The target is RepL, a replication and maintenance protein from Staphylococcus.

Target sequence: MISIKDYNDLNTELRDTYDIEKREVFFWGAFMLESLELLSKLKLTSVELRTLLFLCSKIGTDDNIIYIKQTTISKELNLDKSNLSKAIKNLKQLGLIVKVTNGYMINPNLIYKGKKEMKKIREMHQFFEEKMDYDPDKTLEFGFYQKIR

Starting binder, an 86-residue miniprotein: PSFDEFGLSDERERALYEMIDIALDKSLSNEEKVRRVKKLLDDNPKIFKSISLPVFIYVLAYILQNGVDTDVIYSIIALILDLMRS

In silico complex, binder last:
Amino acid sequence: MISIKDYNDLNTELRDTYDIEKREVFFWGAFMLESLELLSKLKLTSVELRTLLFLCSKIGTDDNIIYIKQTTISKELNLDKSNLSKAIKNLKQLGLIVKVTNGYMINPNLIYKGKKEMKKIREMHQFFEEKMDYDPDKTLEFGFYQKIR
Amino acid sequence: PSFDEFGLSDERERALYEMIDIALDKSLSNEEKVRRVKKLLDDNPKIFKSISLPVFIYVLAYILQNGVDTDVIYSIIALILDLMRS
């Protein structure tokens, strides 16, 4: 969760040149790059990485949701169902995805597809956080998106 | 793979197809794949900087599904990061 105070404190150099909506859009772009860096360091298993990237490639505009069943993912990726189930569990524990009705939602700090509308983006983060099964020992903390619980 | 849903220019599509061709070339070692992708990015920085993250994720997913070693994937991610930060 990002407050206006926290945003302003972190991005003092940017406050003077942009309105708050433009600063937040610029700020979100930086999050996506740091999220890609995080992925490069995680060294996910092949099954985990294939599953995550497949889901990311299919996200819906403005909601980051993929309406798909595990059985369909297993079939599309030619993956063993047990290995896929374990991979999805780990991706959820890391905070990269959450289970939603009829599908999965990708953490908007990792990737976002849609219009750069500050209110919609904040609502998406709040919705994701509400669904996340946070575990302080396993759940990742994204860079500028710190302490979202 | 089709890029129709992304509405890319021919220039961007050709660049991405070349990246895919390098990554899927079974005659190349993992190290040589990475070296050639680096050269491709270095030779075409403005084109690749104009490509959004979702398009890169789509390309990486395609490459990985076709059996490319995850070490190559992580190396390409690092190269993309270096480019975007330059």

The site is mostly helical. It combines the target's hydrophobic M32, L33, L36, L39, L49, L53 and I111 with its polar E37, S46 and R50 and a loop at L42 to L44. The binder meets it with helices 4 and 5. All structures and outcomes here are computed, not measured. Each round mutates the working design, the best binder so far, and is compared with it.

## Round 1

Binder L60 grazes target L53, while binder Y74 packs against target L39, S40, K43 and L49 and hydrogen-bonds to the L44 backbone. Does L60H+Y74W sacrifice predicted binding strength?

Yes, and no reliable pose emerges. Tryptophan lacks tyrosine's hydroxyl and histidine adds polarity beside a leucine, so either could be responsible.

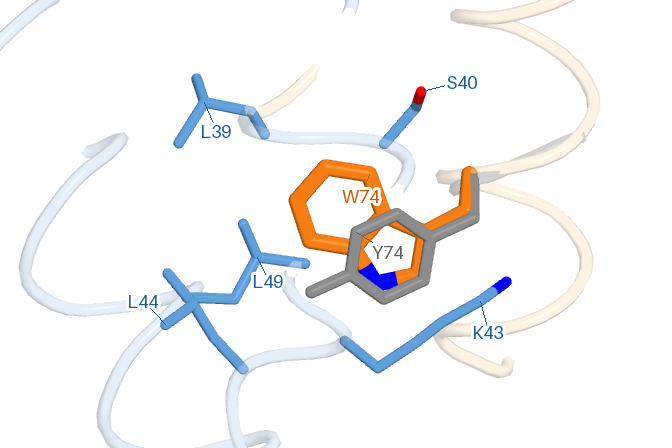
Y74W overlaid on the earlier pose near target L39, S40, K43, L44 and L49, with the old side chain gray, the new orange and the target blue. Each close-up shows one of several predicted models, with close polar atoms joined by dashes; the discussion ignores those that don't recur across predictions.

## Round 2

Binder T70 rests against target S46 and L49. Does T70W raise, lower or preserve predicted binding?

It lowers it, leaving the placement uncertain. The large ring probably cannot fit where threonine sits.

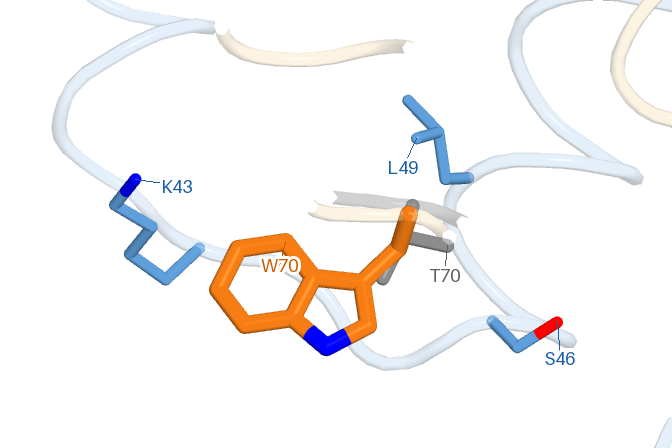
T70W overlaid on the earlier pose near target K43, S46 and L49.

## Round 3

Binder I57 contacts target L53, C56 and I111. Would I57E strengthen the modelled grip?

No, it weakens it, and no convincing complex forms. Burying a charge among these nonpolar groups is likely costly.

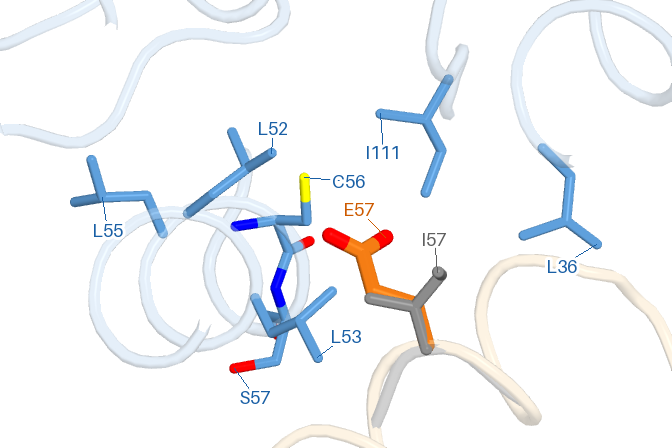
I57E overlaid on the earlier pose near target L53, C56 and I111.

## Round 4

Binder I77 leans on target L36. Following I77L, how does predicted binding compare?

It is worse, with no dependable pose. Leucine is similarly hydrophobic but branches differently, suggesting that shape matters here.

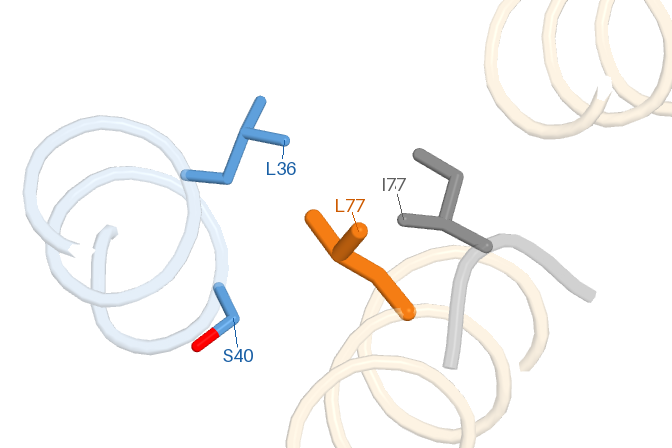
I77L beside target L36 and S40.

## Round 5

Binder Q65 touches target L77, and binder I77 touches target L36. What is the call on Q65L+I77Y: keep, cut or indifferent?

Cut, as predicted binding worsens and the docking becomes uncertain. Tyrosine may crowd a spot that also disfavors leucine, though Q65L could contribute.

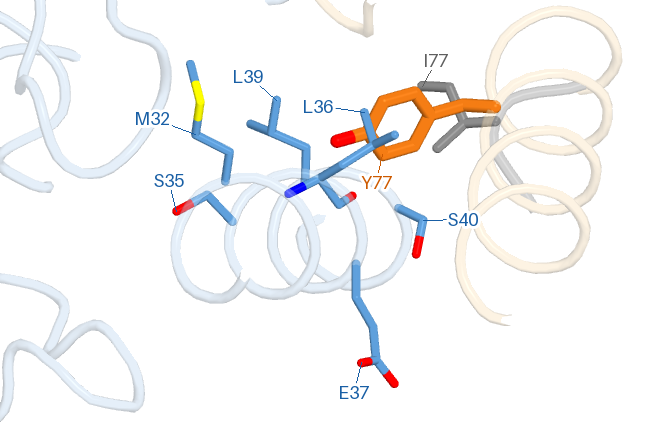
I77Y overlaid on the earlier pose near target L36, L39 and S40.

## Round 6

Binder E5, in a loop, has no lasting target contact, while binder I80 meets target L36. What is the expected effect of E5T+I80L?

Binding is expected to improve greatly, and both mutations enter the working design. T5 makes no lasting contact either, and L80 still meets target L36. Binder Y74 gains packing and a backbone hydrogen bond with target L42, and binder I77 reaches target L39. Leucine may seat helix 5 better, but neither mutation is tested alone.

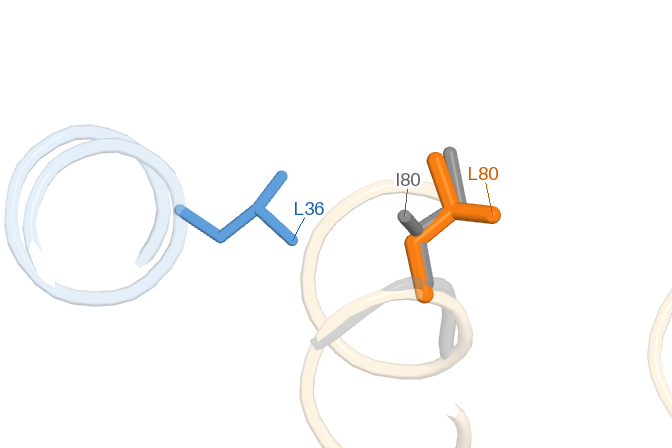
I80L beside target L36, with the old binder overlaid on the new pose.

## Round 7

Binder L64 lies against target L49 and R50, and binder R85 forms a salt bridge with target E37. Does L64F+R85K sacrifice predicted strength?

Yes, heavily, and no trustworthy pose remains. Phenylalanine may be too bulky, or lysine may bridge less well despite keeping the charge.

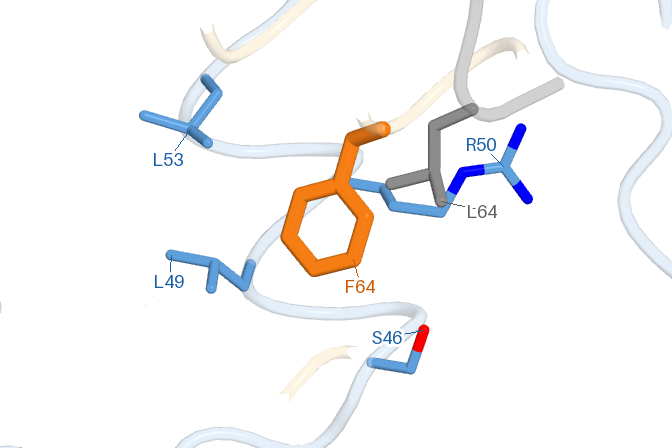
L64F beside target L49, R50 and L53.

## Round 8

Binder I57 sits against target L53, C56 and I111, while binder R85 pairs with target E37. Does I57A+R85S raise, lower or preserve predicted binding?

It lowers it sharply, and the binder shifts. A57 touches target L53, C56 and S57 but misses I111, while S85 merely brushes target L33. Losing hydrophobic reach and the salt bridge probably both hurt.

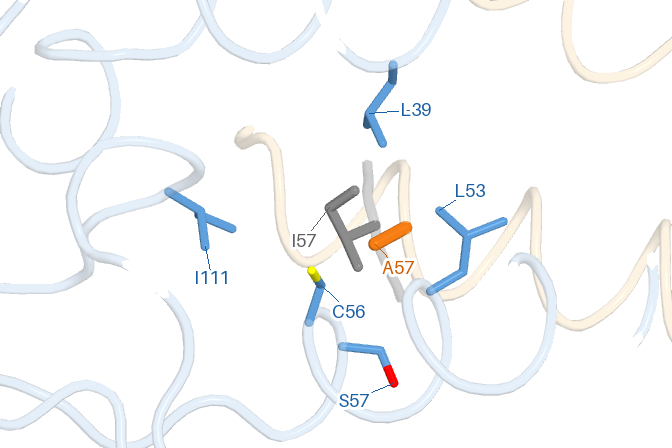
I57A among target L53, C56, S57 and I111.

## Round 9

Binder I57 has the same partners, and binder L81 covers target L33, L36 and E37. Would I57T+L81N strengthen the modelled grip?

No, it weakens it greatly. T57 hydrogen-bonds to the target's S57 backbone but loses target L53 and I111. N81 contacts target M32 and L33, and binder Y74 lets go of target L42. The new bond apparently cannot repay the lost hydrophobic packing.

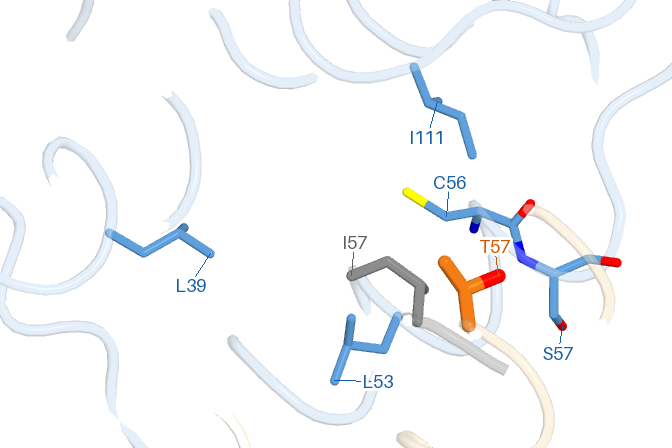
I57T among target L53, C56, S57 and I111.

## Round 10

Binder L81 still spans target L33, L36 and E37. Following L81A alone, how does predicted binding compare?

It is better, so A81 is carried forward. Alanine touches only target L36, but binder Y74 gains target L39 and S40, and binder R85 gains target L33. A small, nonpolar side chain probably lets its neighbors settle closer.

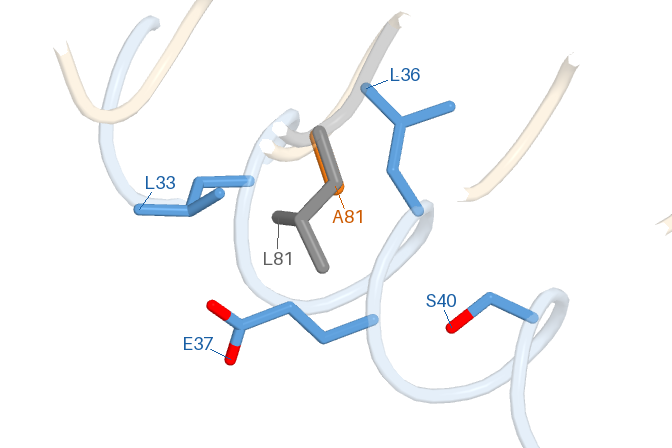
L81A beside target L33, L36 and E37.

## Round 11

Binder Y74 packs on target L39, S40, L42 and L49 and hydrogen-bonds to the L42 and L44 backbone. Binder R85 contacts target L33 and E37. Is Y74M+R85M a keep, a cut or a matter of indifference?

A cut, since predicted binding falls steeply and the pose is unresolved. Methionine offers neither hydroxyl nor charge, so both polar anchors are presumably lost.

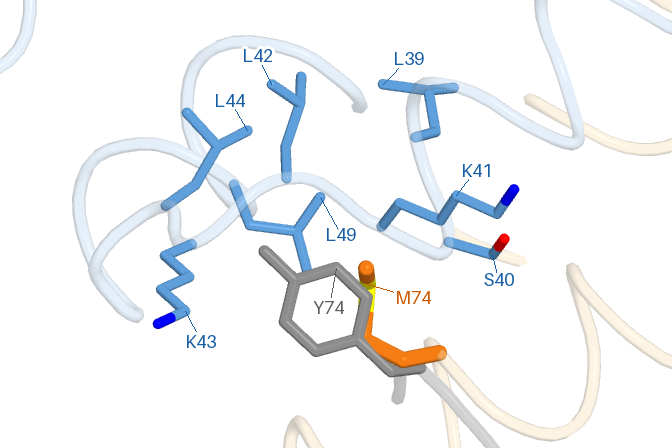
Y74M near target L39, S40, L42, L44 and L49.

## Round 12

Binder R85 lies along target L33 and bridges to target E37. What is the expected effect of R85E?

Much weaker binding is expected, with no credible pose. The reversed charge likely turns attraction to target E37 into repulsion.

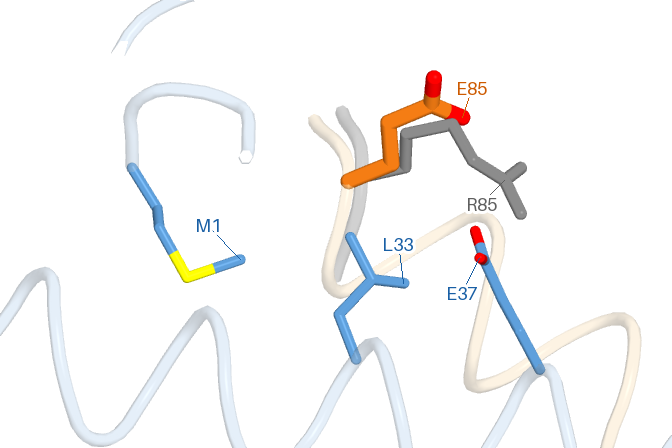
R85E overlaid on the earlier pose near target L33 and E37.

## Round 13

Binder L53 nestles among target M32, L36 and I111. Does L53A sacrifice predicted strength?

Yes, severely, and the binder finds no clear placement. Alanine probably leaves a gap in this hydrophobic cluster.

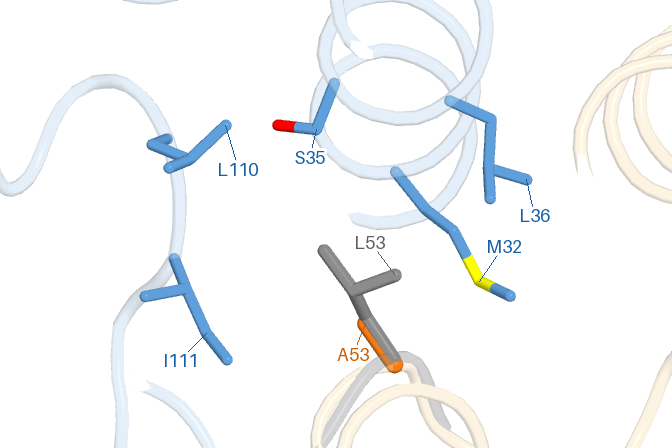
L53A overlaid on the earlier pose near target M32, L36 and I111.

## Round 14

Binder R12, in helix 1, has no stable target contact, while binder L64 touches target L49 and R50. Does R12K+L64S raise, lower or preserve predicted binding?

It raises it, and both mutations join the working design. K12 also lacks stable contacts, while S64 makes a backbone hydrogen bond with target R50. Binder L60 now packs on target L53 as binder I57 leaves it, and binder T70 loses its packing. A small residue at 64 may allow a closer approach, though R12K could share the credit.

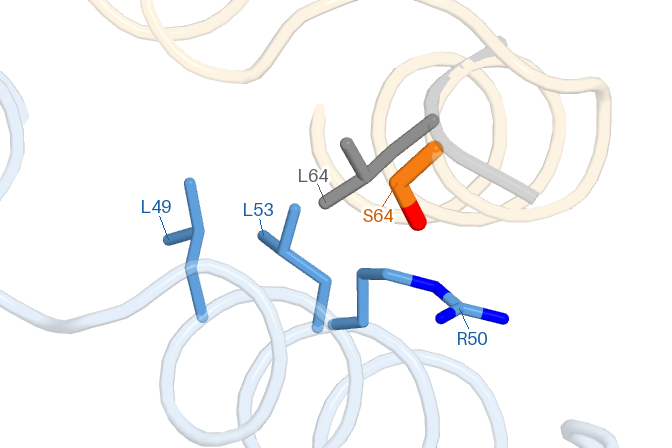
L64S beside target L49, R50 and L53.

## Round 15

Binder L53 remains among target M32, L36 and I111. Would L53F strengthen the modelled grip?

No, it stays roughly level, and leucine is retained. F53 keeps those partners and adds target S35, but binder P54 loses target I111. There seems to be room for a ring, without net benefit.

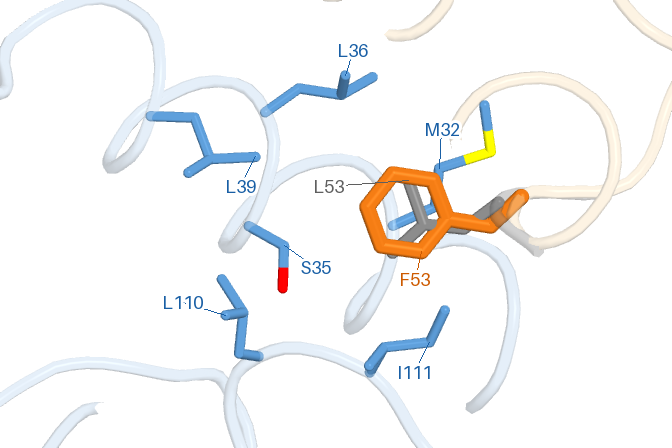
L53F among target M32, S35, L36 and I111.

## Round 16

Binder L53 touches target M32, L36 and I111, and binder I57 touches target C56, S57 and I111. Following L53I+I57V, how does predicted binding compare?

It is far worse. I53 loses target I111 and V57 loses target S57. Binder F56 also leaves target M32, and binder Y74 leaves target L42. Altered branching and shorter reach may together loosen the fit.

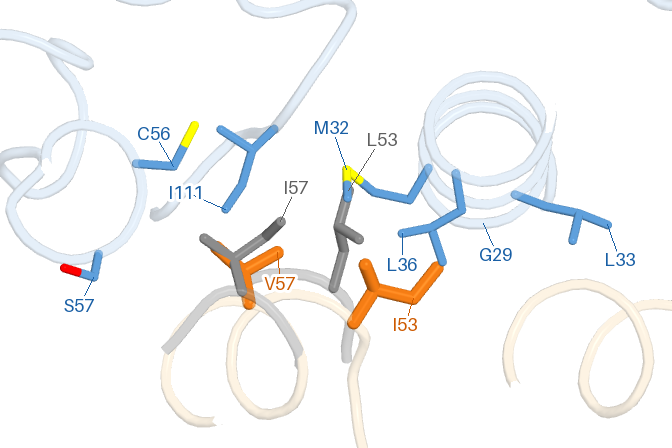
L53I+I57V near target M32, L36, C56, S57 and I111.

## Round 17

Binder I51, in a loop, skims target M32, and binder S64 has its backbone hydrogen bond with target R50. What is the call on I51L+S64F: keep, cut or indifferent?

Cut, because predicted binding drops sharply. L51 still only skims target M32, while F64 trades the hydrogen bond for packing on target L49, R50 and L53. Both variants with F64 fare poorly, suggesting unwelcome bulk, but each carries a second mutation.

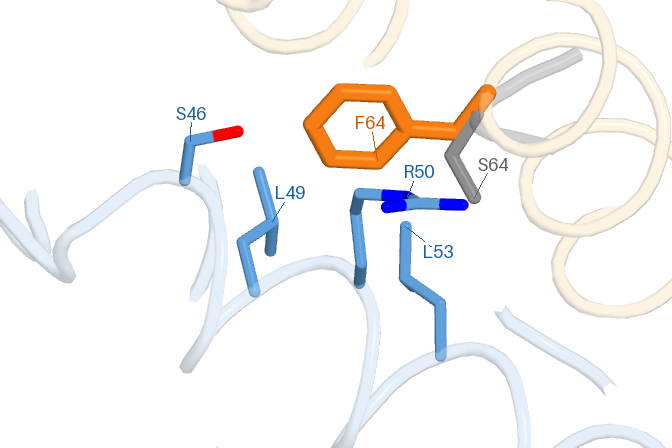
S64F beside target L49, R50 and L53.

## The final design

The best design carries E5T+R12K+L64S+I80L+L81A. It has a confidently modelled interface and is predicted to bind far better than the starting binder.

Final sequence: PSFDTFGLSDEKERALYEMIDIALDKSLSNEEKVRRVKKLLDDNPKIFKSISLPVFIYVLAYISQNGVDTDVIYSIIALLADLMRS

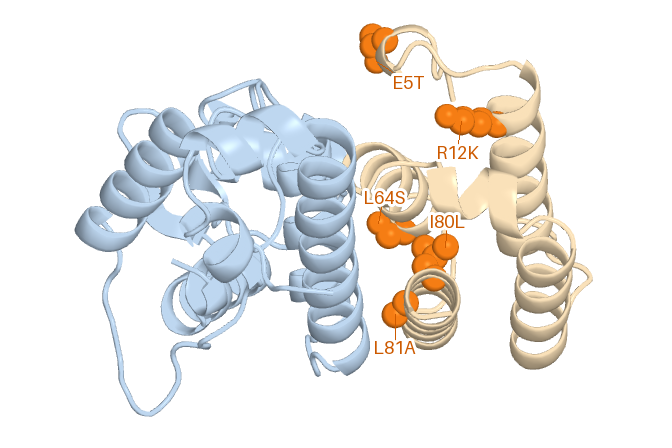
The final complex, with the target pale blue, the binder pale orange and side chains that differ from the start as orange spheres.

## What this target wants

The predictions favor a closely fitted hydrophobic core. Binder position 53 suits leucine or phenylalanine against target M32, L36 and I111. Isoleucine fares best at binder 57, beside target C56 and I111, and at binder 77, against target L36 and L39. Leucine at binder 80 and a small alanine at 81 complete the packing on target L36.

Around this core, the predictions favor binder Y74 bonded to the target's L42 and L44 backbone, binder R85 paired with target E37, and compact polar residues at binder 64 and 70, facing target R50 and S46. The evidence for Y74, S64 and L80 comes only from paired mutations.

On the binder, the predictions argue against acidic residues at 57 or 85, alanine at 53, and large rings at 70 and probably 64 and 77. Even swapping isoleucine for leucine at 77 is predicted to weaken binding.